Engineer: The target is an HTH marR-type domain-containing protein: MDYRHLFRQMGIISRQAMMNMNHEASQYNLDNNLFLILIRIVEHEGLNQSQLSHMVKIDKTTLSRSLRKLEDKGFITKKVNSKNKKFKELFPTTKALHIYDRLIGFETIYIQSVMKNLTSSELFQLEAILNKIENSQ

The starting nanobody, numbered sequentially along its chain, is: EVQLVESGGGLVQAGGSLRLSCVASGIDVRTTALAWYRQPPGNERDWVATIFRRGADYADSVKGRFTVSRDNAKNTLYLQMNSLEPEDTATYYCWDYLNRIWGQGTLVTVSS

The predicted pose of the binder on its target:
Amino acid sequence: MDYRHLFRQMGIISRQAMMNMNHEASQYNLDNNLFLILIRIVEHEGLNQSQLSHMVKIDKTTLSRSLRKLEDKGFITKKVNSKNKKFKELFPTTKALHIYDRLIGFETIYIQSVMKNLTSSELFQLEAILNKIENSQ
Amino acid sequence: EVQLVESGGGLVQAGGSLRLSCVASGIDVRTTALAWYRQPPGNERDWVATIFRRGADYADSVKGRFTVSRDNAKNTLYLQMNSLEPEDTATYYCWDYLNRIWGQGTLVTVSS
Repeated sequence: MDYRHLFRQMGIISRQAMMNMNHEASQYNLDNNLFLILIRIVEHEGLNQSQLSHMVKIDKTTLSRSLRKLEDKGFITKKVNSKNKKFKELFPTTKALHIYDRLIGFETIYIQSVMKNLTSSELFQLEAILNKIENSQ
Repeated sequence: EVQLVESGGGLVQAGGSLRLSCVASGIDVRTTALAWYRQPPGNERDWVATIFRRGADYADSVKGRFTVSRDNAKNTLYLQMNSLEPEDTATYYCWDYLNRIWGQGTLVTVSS
């Protein structure tokens, strides 16, 4: 079995998915790092910057610049933590939630399109295979 | 399973008040971004208000008249509607952004 072909196919599939998501996100001025960060903030209201940095694996300096851009664009707000006033918690705005809806809606349609020819059995097998590969890293 | 069930709709005269309820199951209203939307007859759904873990946001058309709140013990989201106008006539829906689930809706009719 030529495993090189399989890994190259996985890379192409992943790159195509990210290209489609970036194209959709770009119309909202959410380049690759920004839409990924925003999604995490929507899904996990109240994270501080340190928690978010660990979640998204982006260094704190780069993340700080990205958060400033998101705040300036009206996607997030920062609120003082009620228990420790030195920490700011990150919250999405209603604008962000509405764009999140559009992005997740687009993602759902994209997933359905690329998975439409797979049976339920094949989907379960694929998940198990991907988990084994991921656990080897 | 996530479910949202709205209630409290009805017929009310202009200038009146009504409180809508959205009872949630399968989620915790304290930690979930929830919203009220409304669909006037023959029109698309319009955003009304959003409640976050800390704070709320409102459409300009309802600011000062509508208040969103929650009762954590009952796992329920409320929409207090005051100074109702005929333009507020719509079916009101509760929306969960993360699970992408609508409630069934509750009809509010405001008569002149």

Analyst: Every structure and binding outcome discussed here is computed, not measured.

Engineer: Evaluate F52W, in the binder's CDR2: better binder, worse, or equivalent?

Analyst: Worse, by prediction. Neither the starting design nor this bulkier variant docks convincingly, so contacts cannot explain why. The start remains the incumbent, the design each trial builds on and is compared with.

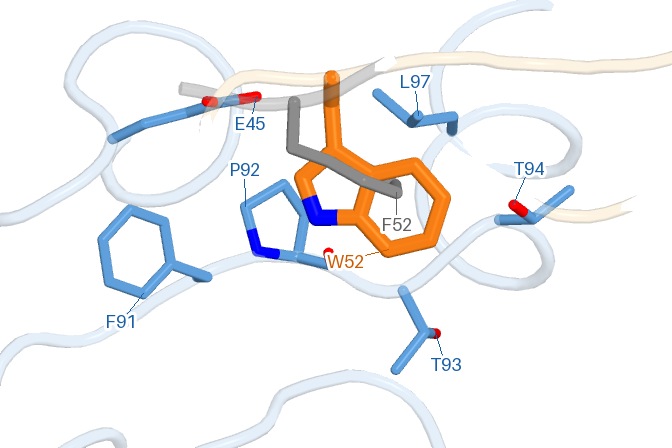
F52W is shown with the old side chain gray, the new one orange, and target residues including P92, T93, T94 and L97 blue. Dashes in these pictures mark polar contacts in a single prediction; a bond that most other predictions lack is treated as absent in the text.

Engineer: For Y97L, in CDR3, which way does binding move?

Analyst: Predicted binding moves downward. Leucine lacks tyrosine's aromatic ring and hydroxyl, but without a reliable complex their role is unclear.

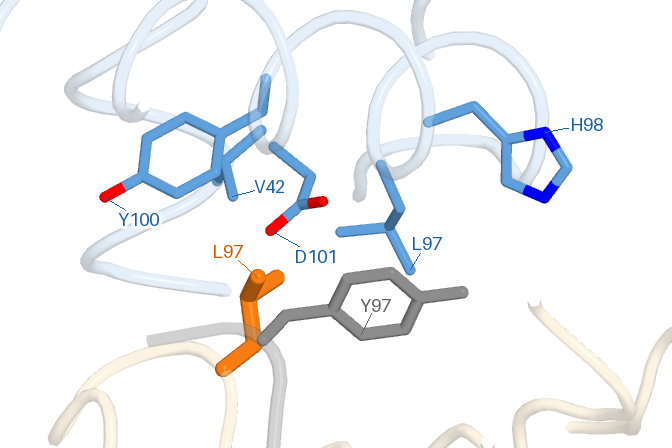
Y97L is shown with target L97, H98, Y100 and D101.

Engineer: Is A33R, in CDR1, bad news for binding?

Analyst: Yes, it is predicted to be. A long, charged side chain replaces a methyl group, and the binder's placement stays too uncertain to suggest a cause.

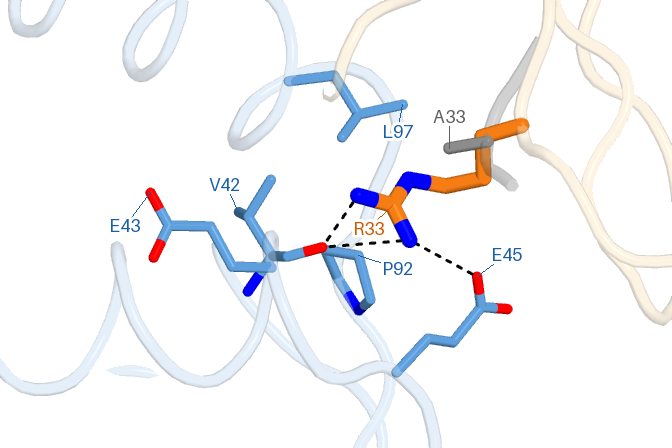
A33R is shown with target V42, E43, E45, P92 and L97.

Engineer: True or false: G55A, in CDR2, would boost affinity.

Analyst: False; predicted affinity goes down. Glycine allows backbone turns that alanine resists, which may matter in this loop, but there is no dependable interface to inspect. The start is still the incumbent.

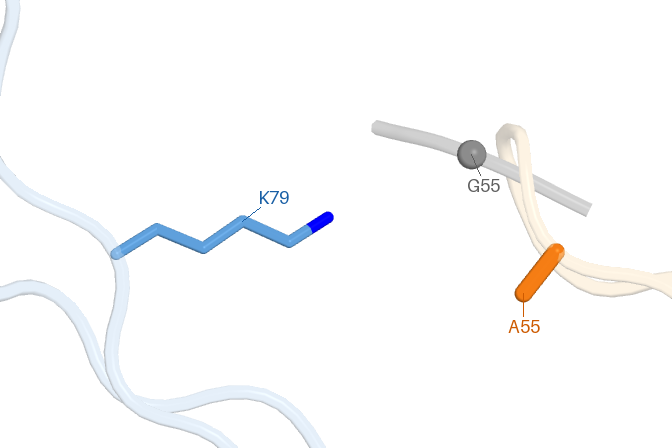
G55A is shown with target K79.

Engineer: Assess whether A33F is likely to gain or lose affinity.

Analyst: Likely to gain, by a large predicted margin. The binder now settles into a defined position, with its F33 against target V42, E45, P92 and L97. The ring probably fills a largely nonpolar patch that alanine cannot span and arginine suits poorly. This variant becomes the incumbent.

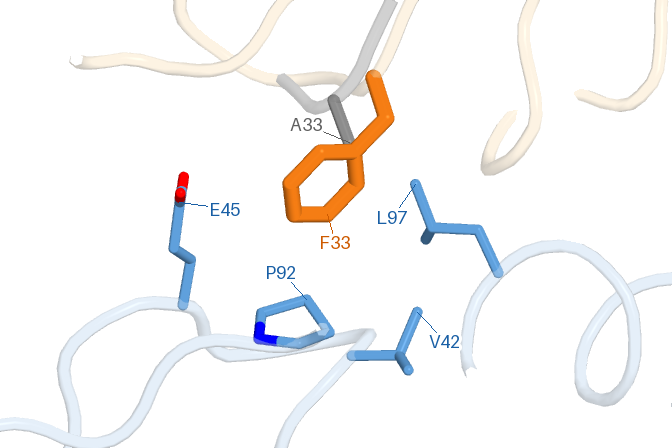
A33F is shown with target V42, E45, P92 and L97.

Engineer: Does W95I, in CDR3, weaken binding?

Analyst: Yes, severely in the prediction. Binder W95 rests against target D101, and with isoleucine there is no longer a credible complex. The smaller, branched side chain probably cannot replace the broad face of the indole. Tryptophan stays.

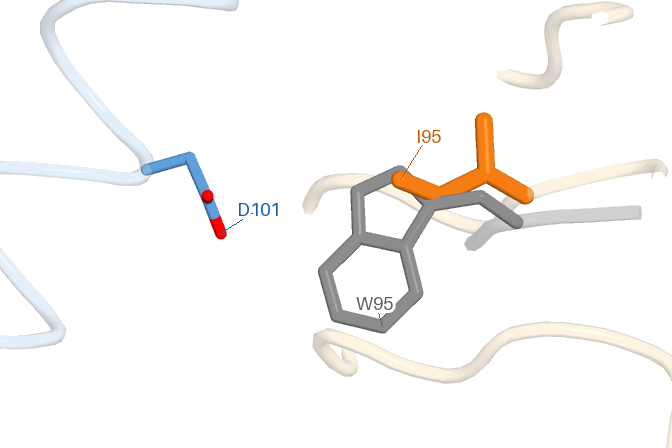
W95I is shown with target D101.

Engineer: Evaluate R100H, also in CDR3: better, worse, or equivalent?

Analyst: A far worse binder, as modelled. Binder R100 forms a salt bridge with target D101 and lies against target I104, whereas the histidine variant cannot be placed reliably. Histidine is shorter and mostly neutral, so it is probably a poor partner for that aspartate.

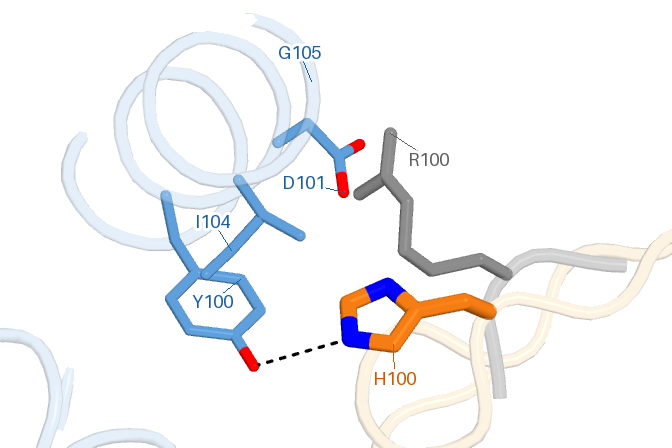
R100H is shown with target Y100, D101, I104 and G105.

Engineer: For Y97R, what is the direction of any change in binding?

Analyst: Steeply downward, by prediction. Binder Y97 lies against target L97, H98 and D101 and hydrogen-bonds to H98. With arginine, the docking becomes uncertain. Although an acid is nearby, a positive charge apparently cannot make up for a ring lying along the helix.

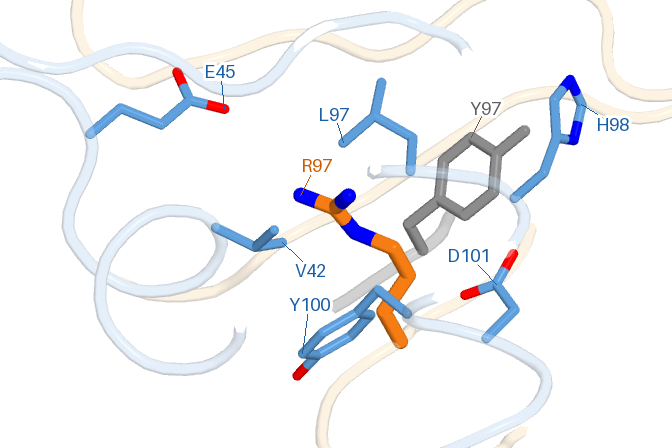
Y97R is shown with target residues including L97, H98, Y100 and D101.

Engineer: Is F52V bad news for binding?

Analyst: No, the prediction makes it very good news. Binder F52 presses on target T93, T94 and L97, while valine only grazes these and P92. New contacts appear elsewhere: binder framework residue W47 hydrogen-bonds to target H98, binder T50 meets target T94, and binder W95 hydrogen-bonds to target D101.

Less bulk at 52 probably lets its neighbours seat better, which would also fit the earlier setback with the larger tryptophan. The incumbent is now A33F/F52V.

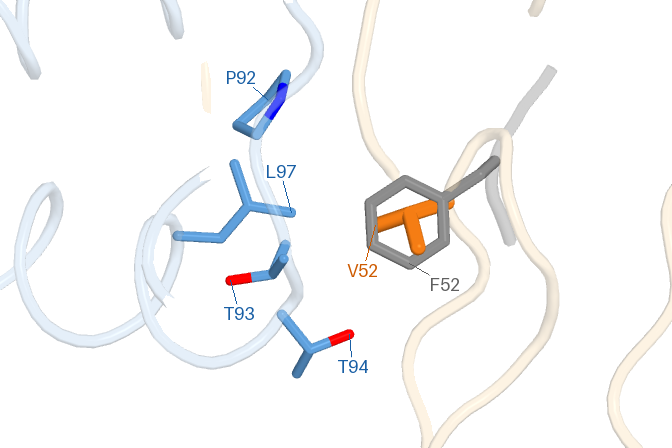
F52V is shown with target P92, T93, T94 and L97.

Engineer: True or false: Y97L would boost affinity on this new background.

Analyst: False; predicted affinity drops sharply. The leucine keeps contact with target L97 and D101 and reaches target Y100, but gives up both the packing and the hydrogen bond with target H98. Binder W47 also loses its bond to H98, and both it and binder T50 come away from target T94. Meanwhile binder R54 approaches target K79, another positive charge. The tyrosine seems to help hold the wider interface in register.

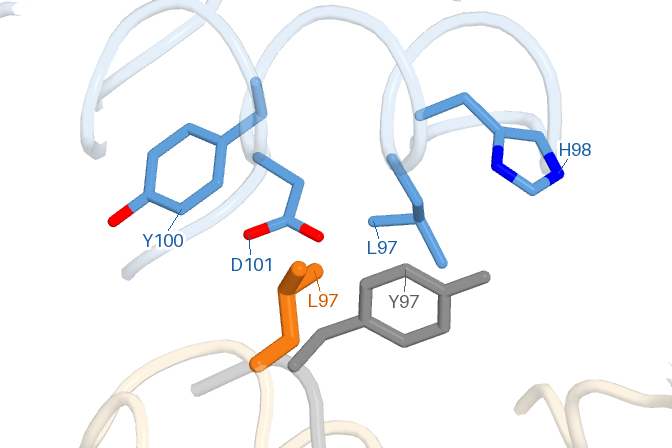
Y97L is shown with target L97, H98, Y100 and D101.

Engineer: Is F33I likely to gain or lose affinity?

Analyst: It is predicted to lose a great deal. Isoleucine still touches target V42, E45 and L97, but misses P92. The hydrogen bonds from binder W47 and Y97 to target H98 disappear, as does the contact of binder T50 with target T94. Binder R53 gains packing and a backbone hydrogen bond at target E45, and binder R54 meets target F91, evidently without compensating. Being hydrophobic does not appear to be enough at 33.

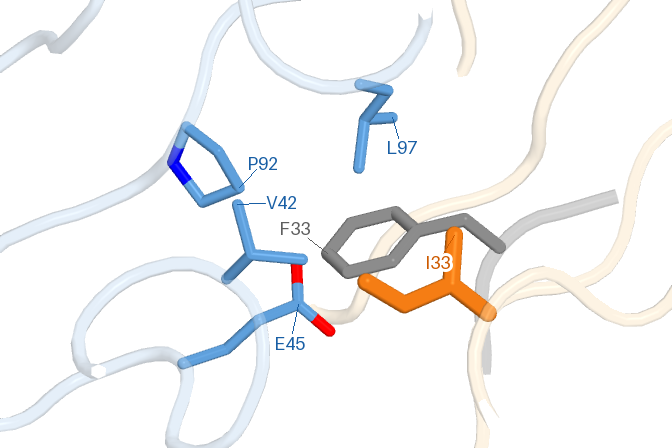
F33I is shown with target V42, E45, P92 and L97.

Engineer: Does F33L weaken binding?

Analyst: Yes, computed binding is much weaker. Leucine keeps target V42 and E45 but reaches neither P92 nor L97. Binder Y97 parts from target H98, and binder T50 from target T94, while binder R53 and R54 settle against target E45 and F91 respectively. As with isoleucine, losing the flat ring seems to shift the binder toward a less favorable arrangement.

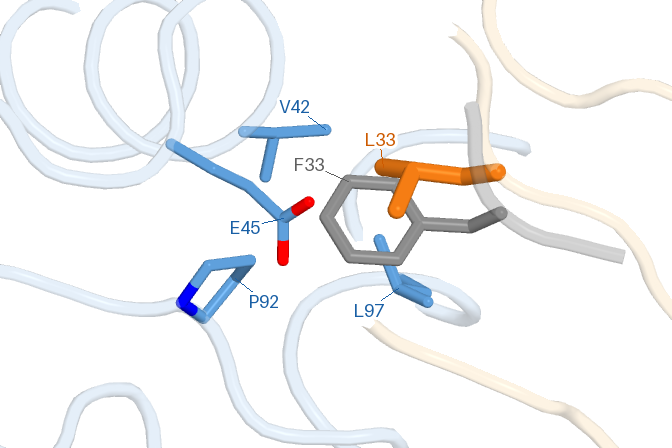
F33L is shown with target V42, E45, P92 and L97.

Engineer: Evaluate R100N: better binder, worse, or equivalent?

Analyst: Far worse, according to the prediction, and with no trustworthy bound arrangement. Asparagine can form hydrogen bonds, but it lacks the charge for arginine's salt bridge to target D101 and probably the length to lie along target I104.

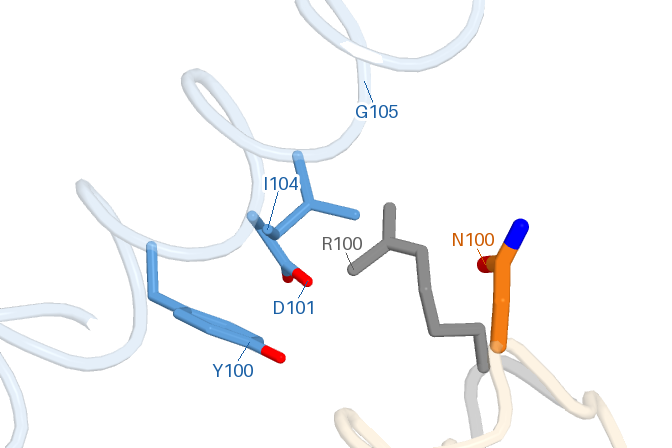
R100N is laid onto the earlier design's pose, with target Y100, D101, I104 and G105.

Engineer: For R100Y, which way does binding go?

Analyst: Predicted binding falls a long way, and the binder again has no well-defined position. Tyrosine is large and could in principle cover target I104, but it offers no positive charge to target D101. Size alone seems not to replace arginine.

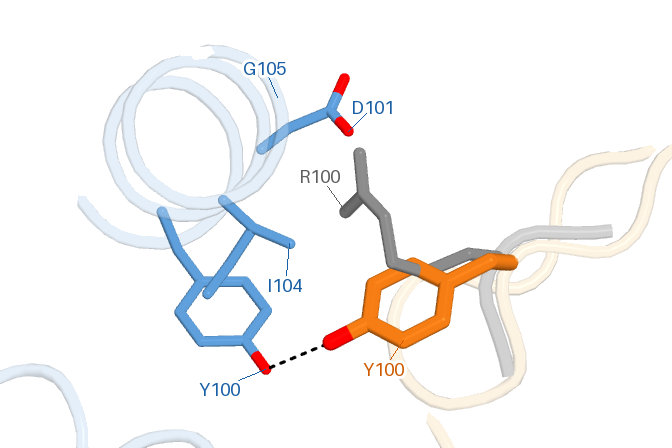
R100Y is shown with target Y100, D101, I104 and G105.

Engineer: Is L98Y, in CDR3, bad news?

Analyst: Yes, very bad news for modelled binding. Binder L98 nestles against target V42, E43 and Y100, and the tyrosine variant yields no convincing complex. The longer, rigid ring may not fit the space that leucine occupies.

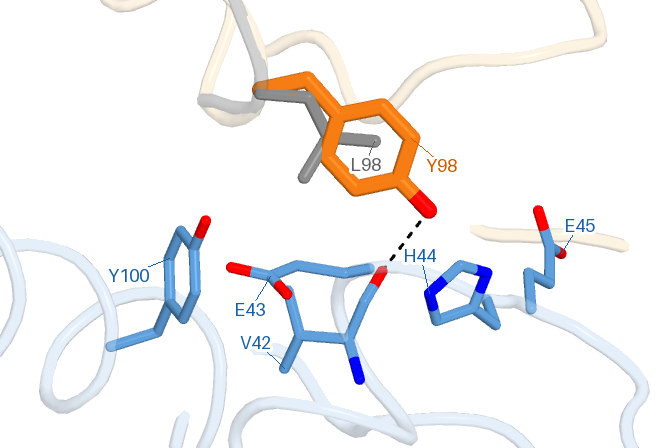
L98Y is shown with target V42, E43, H44, E45 and Y100.

Engineer: True or false: L98R would boost affinity.

Analyst: False; expected affinity goes down substantially. Arginine still touches target V42 and E43 and even hydrogen-bonds to their backbone, but the contact with target Y100 is gone. The new bonds probably do not repay the lost nonpolar packing and the cost of partly burying a charge.

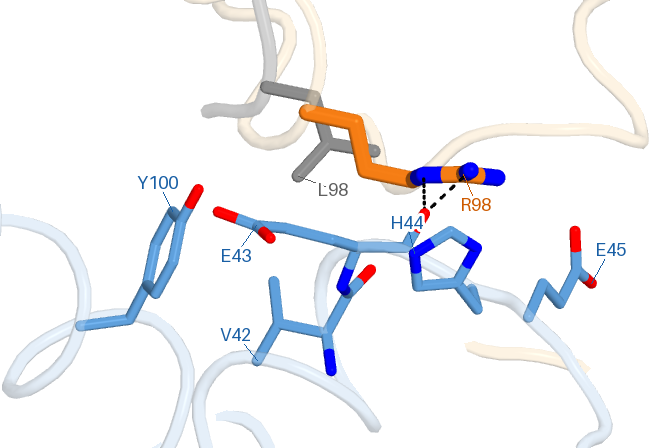
L98R is shown with target V42, E43, H44, E45 and Y100.

Engineer: Assess whether R100K is likely to gain or lose affinity.

Analyst: Likely to lose, and the predicted loss is large. Lysine preserves both the salt bridge to target D101 and the contact with target I104. Only the contact between binder L98 and target E43 goes, which hardly explains so big a drop. Arginine's flat guanidinium group may provide a geometry that charge alone does not.

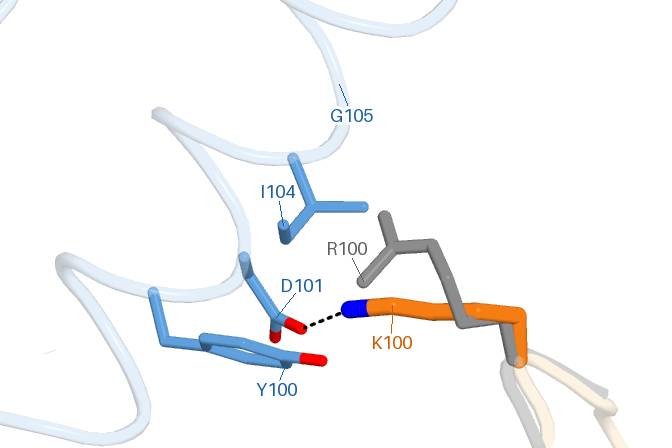
R100K is shown with target Y100, D101, I104 and G105.

Engineer: Does F33H weaken binding?

Analyst: Yes, predicted binding is plainly weaker, though the loss is milder than with isoleucine or leucine. Histidine keeps target V42, E45 and L97 and adds a hydrogen bond to the V42 backbone, but loses P92. Binder W47 and Y97 lose their hydrogen bonds to target H98, and binder W95 its bond to target D101. A flat ring seems to preserve part of the fit, with the larger, less polar phenylalanine suiting it better. The incumbent is unchanged.

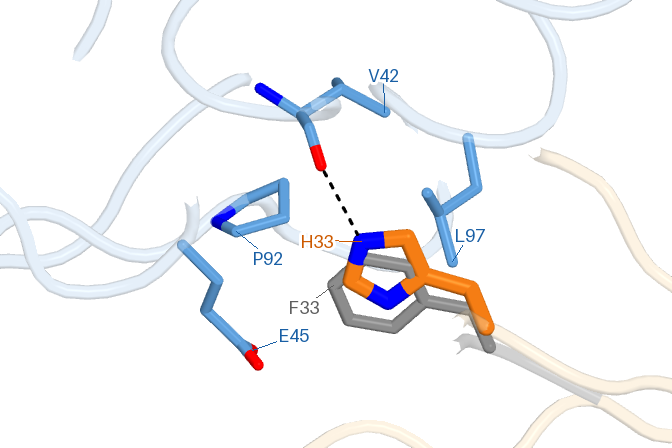
F33H is shown with target V42, E45, P92 and L97.

Engineer: Which design comes out best overall?

Analyst: A33F/F52V, which has a confidently modelled interface and is predicted to bind far better than the start: EVQLVESGGGLVQAGGSLRLSCVASGIDVRTTFLAWYRQPPGNERDWVATIVRRGADYADSVKGRFTVSRDNAKNTLYLQMNSLEPEDTATYYCWDYLNRIWGQGTLVTVSS

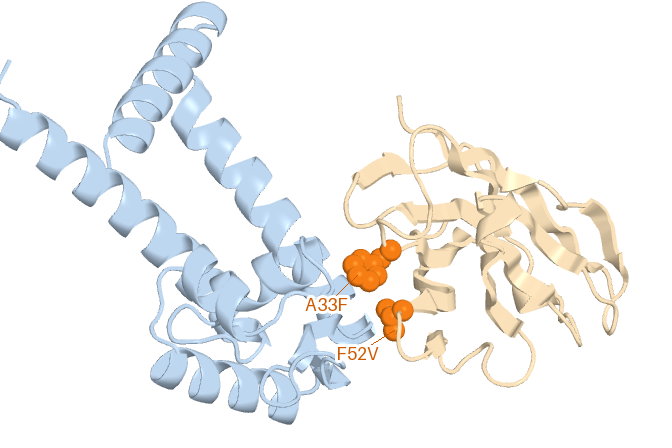
The whole final complex is shown with the target pale blue, the binder pale orange, and the A33F and F52V side chains as orange spheres.

Engineer: What does this target want from a binder?

Analyst: The predictions favor phenylalanine at binder position 33, covering target V42, E45, P92 and L97, together with a compact residue such as valine at 52. That pairing appears to let binder W47, T50 and D57 gather around target T94, with W47 also bonding to target H98. Binder R53 adds a salt bridge to target E45, although it sits near the like-charged target K79. No trial alters those supporting residues directly.

In CDR3, the predictions favor aromatic W95 and Y97 against the target helix bearing H98 and D101, leucine at 98 against target V42, E43 and Y100, and specifically arginine at 100 for target D101 and I104. They disfavor aliphatic or polar replacements at 33, bulky rings at 52, loss of the rings at 95 or 97, tyrosine or arginine at 98, and even the conservative substitution to lysine at 100.